# Nanobody side chains against a DUF930 protein

The target is a DUF930 domain-containing protein from an unclassified Mesorhizobium.

Target sequence: MEIPTEEEARASLQAAKPSDWPNLQLSLGQCDKDTLGPGVRCAVDVTYDGLGGQKKRQSIVGFFKTPSGWMASLYQ

Starting nanobody, numbered sequentially: QVQLVESGGGSVQAGGSLRLSCAASGVTSDNYMMGWFRQAPGKQREFVAAILLINGYTYYADSVKGRFTITRDNAKNTMYLQMDSLKPEDTAVYYCNARELLGSRGSKHYWGQGTQVTVSS

Folding the sequences together gives this model.
Amino acid sequence: MEIPTEEEARASLQAAKPSDWPNLQLSLGQCDKDTLGPGVRCAVDVTYDGLGGQKKRQSIVGFFKTPSGWMASLYQ
Amino acid sequence: QVQLVESGGGSVQAGGSLRLSCAASGVTSDNYMMGWFRQAPGKQREFVAAILLINGYTYYADSVKGRFTITRDNAKNTMYLQMDSLKPEDTAVYYCNARELLGSRGSKHYWGQGTQVTVSS
Repeated sequence: MEIPTEEEARASLQAAKPSDWPNLQLSLGQCDKDTLGPGVRCAVDVTYDGLGGQKKRQSIVGFFKTPSGWMASLYQ
Repeated sequence: QVQLVESGGGSVQAGGSLRLSCAASGVTSDNYMMGWFRQAPGKQREFVAAILLINGYTYYADSVKGRFTITRDNAKNTMYLQMDSLKPEDTAVYYCNARELLGSRGSKHYWGQGTQVTVSS
């Protein structure tokens, strides 16, 4: 099971929603094989700049590999 | 708004071929991954194949690599699964799926009603 590095995960999630995640930081939690598509499904802790200050969120994110790198899909 | 209708299922002898079609409406951008899943009696639904609409890149489960081919006809907004060298283990209900990637807060999945594929020894 191939999983992204934290920087690959951060960059792919940032690219998926570029205006929603100013100054995105990301920590990977547990990853499992995705049952709803190719790739992996990971718990992530994110921080980003929101209205009124820094926001923190736990999310489930799918990551799948393409020839040009990792892509992300939000489950939450 | 997204509606998916599968067709092309049926019965075939082992070693034979079938082509499944998925007519999609409401898939109006390339912000989707479309694909096929299958469910055999008594088993969980499993991933078969997918195509990423933005760049055409494809994914296959290991059990079907080299035998199945997913394609898309953009003009007809239709996705196909060519299934060659069929085995009895491929017997299942096959479901078309569309997964929205960007734009909303969560990924939404849309499913068709399924089409039966039966492969006899």

All structures and binding outcomes here are computed predictions, not laboratory measurements.

## The CDR2 and CDR3 loops

Q: Trial 1 changes the starting binder, the first baseline, from Y to F at position 59 in CDR2 and S to V at position 107 in CDR3. What happens?

A: Computed binding holds level, and neither replacement is kept. F59 loses a hydrogen bond to the target's K65 backbone, but still lies against target P38 and adds F64. V107 loses a hydrogen bond to target S73 while keeping the backbone pairing with L74. Neither hydroxyl appears essential.

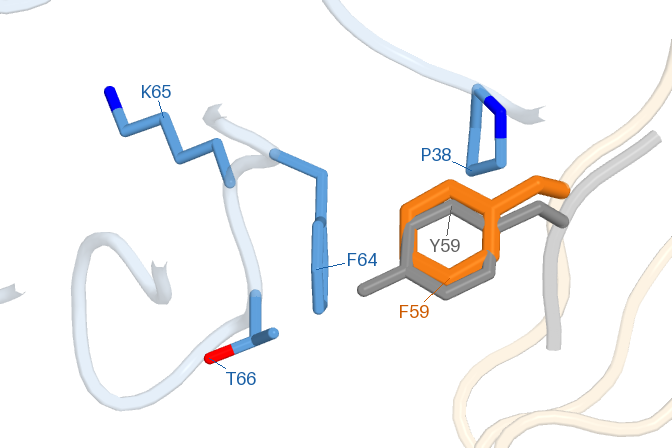
Y to F at position 59 near target P38, F64, K65 and T66, with the old side chain gray, the new one orange and target residues blue. Here and below, any dashes link polar atoms that lie close in one sampled model; some don't hold up in repeat predictions, and the text doesn't count them.

Q: What follows in trial 2 from L to Y at position 52 and Y to L at position 57, both in CDR2?

A: Computed binding goes down. In the baseline, L52 rests on target F64, and Y57 on target T66 and P67. The variant cannot be placed reliably, so its contacts offer no explanation.

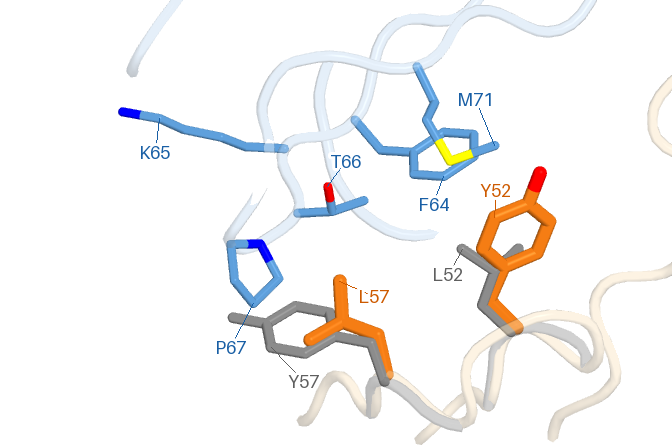
L to Y at position 52 and Y to L at position 57, overlaid on the baseline pose near target F64, T66 and P67.

Q: How does trial 3 fare with Y to F at position 57 and R to F at position 105 in CDR3?

A: The predicted effect is neutral. F57 keeps target P67 but loses T66, while position 105 only grazes the target with either side chain. The Y57 hydroxyl seems dispensable.

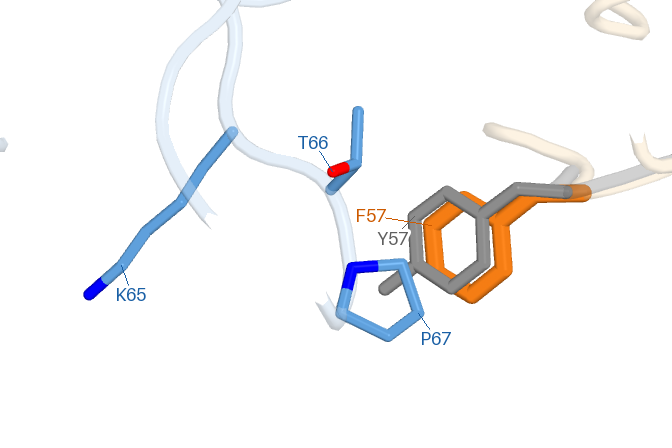
Y to F at position 57, beside target T66 and P67.

Q: Trial 4 combines R to K at position 105 with S to H at position 107. What is the result?

A: Computed binding is about unchanged. K105 makes no lasting contact. H107 gives up the bond to target S73, but bonds to the L74 backbone and lies against L74 and Y75, while binder Y57 loses target T66. These gains and losses may cancel.

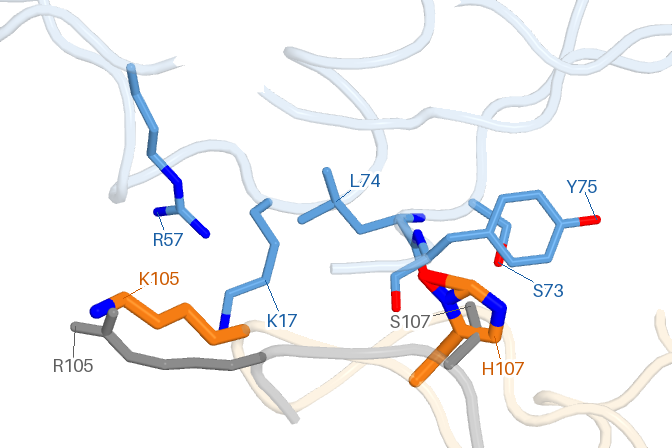
R to K at position 105 and S to H at position 107, with target K17, S73, L74 and Y75.

## CDR3 and the patch around target F64

Q: Trial 5 makes one CDR3 replacement, H to F at position 109. What does it do?

A: Computed binding goes up sharply, and this becomes the baseline. H109 contacts target L36, whereas F109 reaches both L36 and Y75. Binder R99 also settles against target S73. A larger, nonpolar ring probably suits the leucine and tyrosine surface better than polar histidine does.

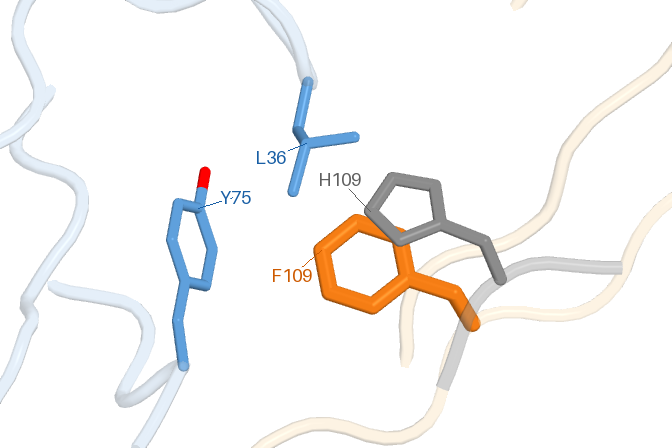
H to F at position 109, beside target L36 and Y75.

Q: What comes of trial 6, with G to H at position 103 and R to L at position 105, both in CDR3?

A: Computed binding stays about level. H103 only brushes target K17, much as glycine does, and L105 loses even the arginine's faint contact with it. Both positions appear peripheral.

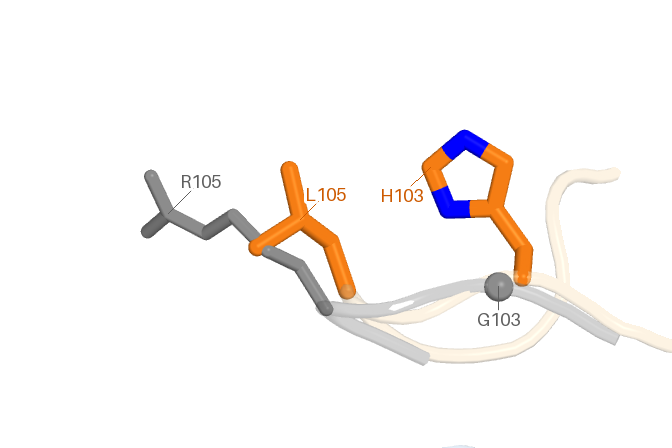
G to H at position 103 and R to L at position 105, with no target residue near enough to draw.

Q: Trial 7 pairs M to F at position 33 in CDR1 with G to A at position 103. How does it compare?

A: The predicted effect is negative. F33 meets the same target residues as methionine, P38 and F64, and A103 remains marginal, but binder R99 no longer presses against target S73. A rigid ring may fit less well than flexible methionine, though neither replacement is tested alone.

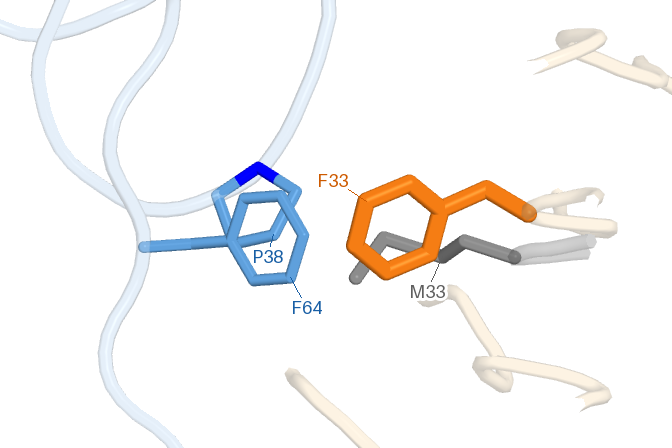
M to F at position 33, beside target P38 and F64.

Q: In trial 8, what is the effect of L to I at position 52 and L to Q at position 102 in CDR3?

A: Computed binding goes down. I52 keeps target F64 but loses M71, which leucine reaches in this baseline. Q102 still meets target A16, and binder Y59 gains target F64. Either the altered branching at 52 or a polar amide against alanine could be responsible.

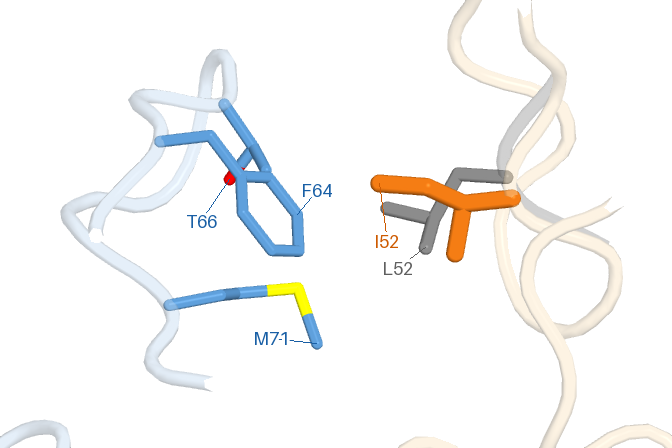
L to I at position 52, near target F64, T66 and M71.

Q: Trial 9 changes S to A at position 107. What happens?

A: Computed binding goes up, and A107 joins F109 in the baseline. Serine's side-chain hydrogen bonds to target S73 and the L74 backbone disappear, while the backbone pairing with L74 survives. The hydroxyl may not repay the cost of shedding water. Small size may matter too, since valine and histidine bring no gain, although both come with other replacements on an earlier baseline.

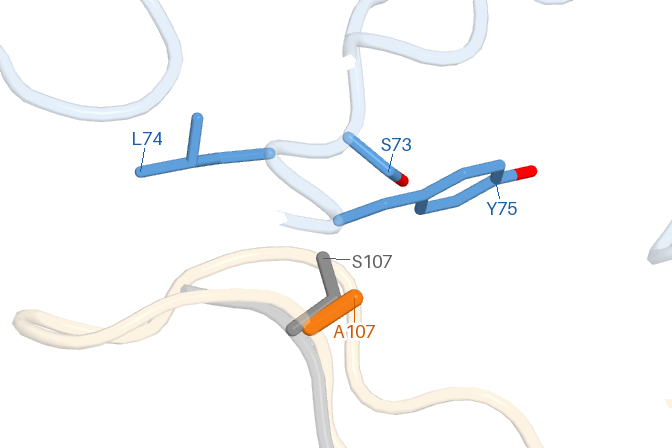
S to A at position 107, beside target S73, L74 and Y75.

## Around target P38 and A16

Q: What does trial 10 yield with A to Y at position 50 and Y to D at position 59, both in CDR2?

A: The predicted effect is strongly negative. In the baseline, A50 has no stable target contact, while Y59 engages target P38 and the K65 backbone. The variant has no dependable pose, so crowding at 50 and a charge replacing the ring at 59 are only possible causes.

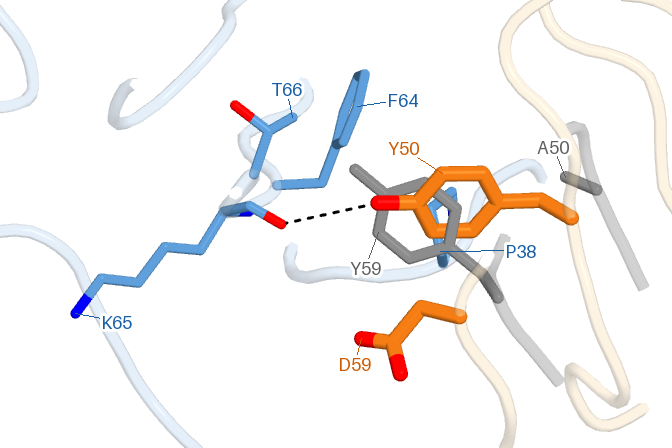
A to Y at position 50 and Y to D at position 59, with target P38, F64 and K65.

Q: Trial 11 brings L to W at position 102 and G to A at position 103. How does it fare?

A: The predicted effect is positive, and both replacements enter the baseline. W102 rests on target A16 as leucine does, and position 103 still skims target K17, so the contacts do not explain the gain. Tryptophan may cover more surface, or alanine may stiffen the loop.

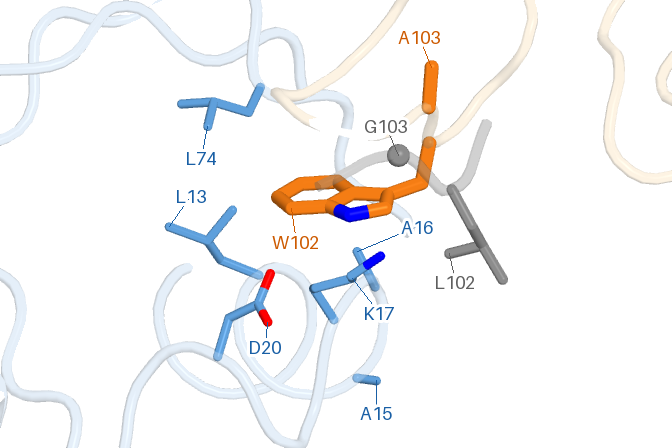
L to W at position 102 and G to A at position 103, near target A16 and K17.

## Around target Y75 and P67

Q: What follows in trial 12 from Y to I at position 57 and F to I at position 109?

A: Computed binding goes down steeply. I57 keeps target P67 and adds T66, but I109 loses target L36 and holds only Y75. Binder R99 also stops pressing on target S73. New contacts from binder L52, L101 and W111 to target M71, L74 and L36, respectively, do not compensate. Losing either aromatic ring could contribute.

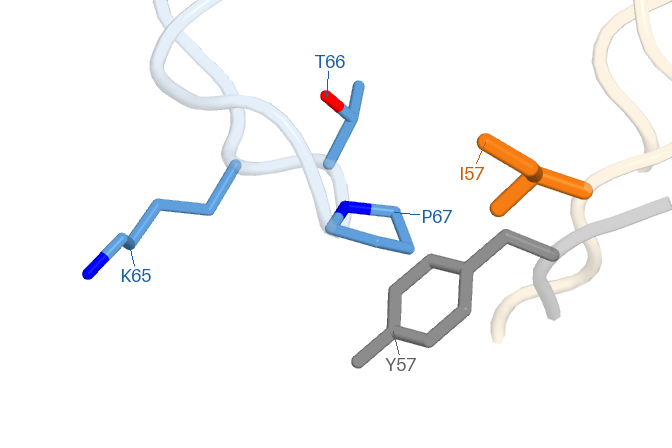
Y to I at position 57, beside target T66 and P67.

Q: Trial 13 changes R to A at position 99 and W to T at position 102, both in CDR3. What is the outcome?

A: There is a large negative predicted effect. R99 hydrogen-bonds to target S73, Y75 and the L36 backbone, and W102 covers target A16, but neither new side chain holds a contact. The binder shifts and makes some new contacts, while its L52 and L101 leave target F64 and its A107 loses target L74. Arginine plausibly anchors the pose, though its role is not isolated.

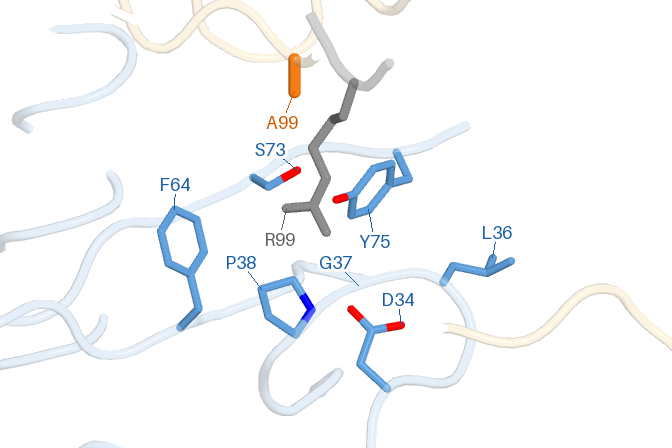
R to A at position 99, near target D34, L36, S73 and Y75.

Q: How does trial 14 turn out, with Y to K at position 57 and Y to N at position 59?

A: Computed binding goes far down. The baseline tyrosines lie against target P67 and P38, and the variant has no trustworthy pose to compare. Aromatic rings often stack well on proline, which these polar replacements probably cannot match.

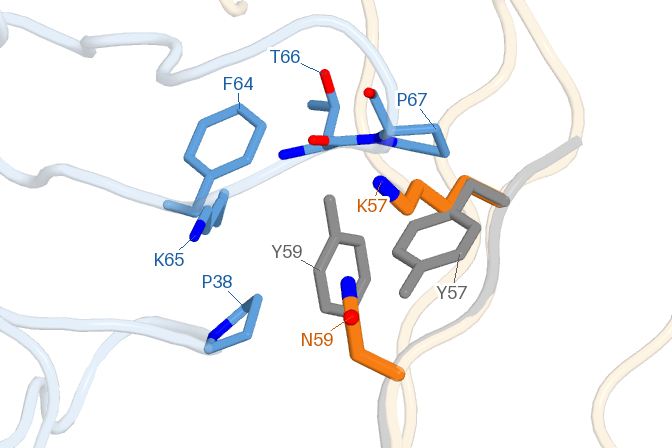
Y to K at position 57 and Y to N at position 59, overlaid on the baseline pose near target P38 and P67.

Q: Trial 15 changes F to N at position 109. What does it do?

A: The predicted effect is strongly negative. N109 loses target Y75 and scarcely reaches L36, and binder R99 no longer lies against target S73. Binder L101 gains backbone hydrogen bonds to target S73 and L74, and binder Y59 leans on target K65, without making up the loss. A small polar amide apparently cannot stand in for the ring.

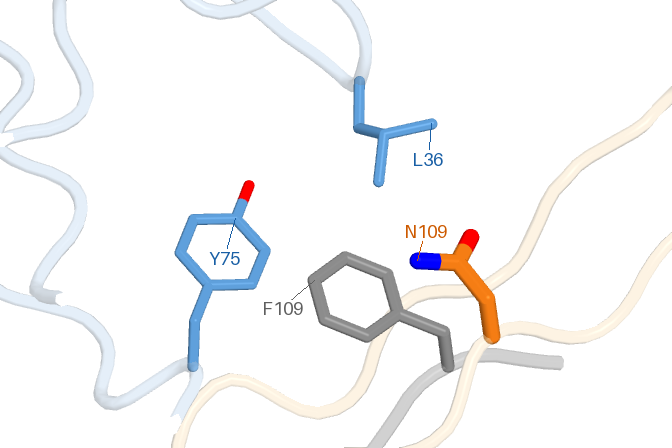
F to N at position 109, beside target L36 and Y75.

Q: What happens in trial 16, with L to Y at position 52 and Y to F at position 59?

A: Computed binding goes down by a wide margin. In the baseline, L52 contacts target F64, and Y59 contacts target P38 and K65, but the variant cannot be positioned with confidence. Because F59 is tolerated in trial 1 and both Y52 variants lack a reliable pose, bulk at 52 is the likelier cause.

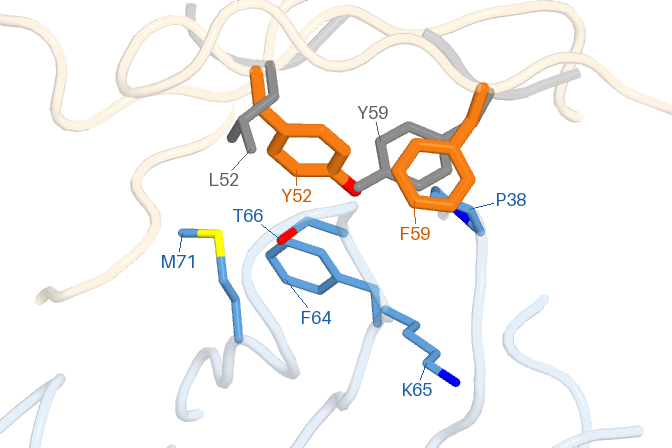
L to Y at position 52 and Y to F at position 59, with target P38, F64 and M71.

## The whole interface

The best design comes from trial 11 and carries W102, A103, A107 and F109. Its computed binding is far above that of the starting nanobody, and its interface is predicted with confidence.

Final sequence: QVQLVESGGGSVQAGGSLRLSCAASGVTSDNYMMGWFRQAPGKQREFVAAILLINGYTYYADSVKGRFTITRDNAKNTMYLQMDSLKPEDTAVYYCNARELWASRGAKFYWGQGTQVTVSS

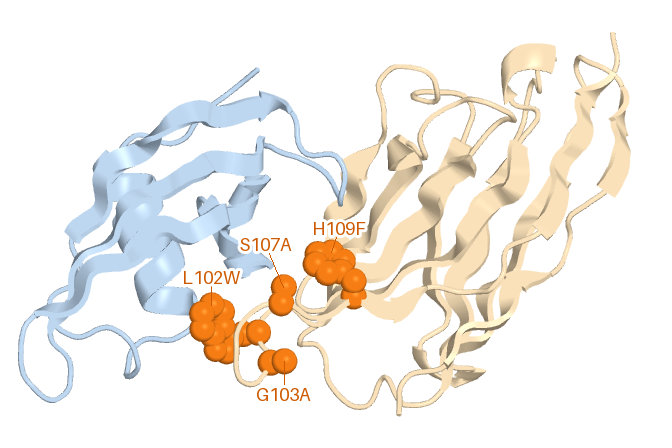
The final complex, with the target pale blue, the binder pale orange and side chains that differ from the start as orange spheres.

The predictions favor a largely nonpolar binder face with a few hydrogen bonds. The clearest preferences, from single replacements, are phenylalanine at 109 against target L36 and Y75, and alanine at 107, whose backbone pairs with target L74. Paired replacements suggest keeping arginine at 99 for its hydrogen bonds, aromatic rings at 57 and 59 against the target's prolines, and methionine at 33 and leucine at 52 against target F64. Binder W102 and A103 are favored together. Binder F37, F47 and L101 also supply nonpolar contacts but are untested, while position 105 appears tolerant.

The predictions argue against a small polar residue at 109 and, less directly, against bulky rings at 33, 50 or 52, polar non-aromatic residues at 57, 59 or 102, and trimming the arginine at 99.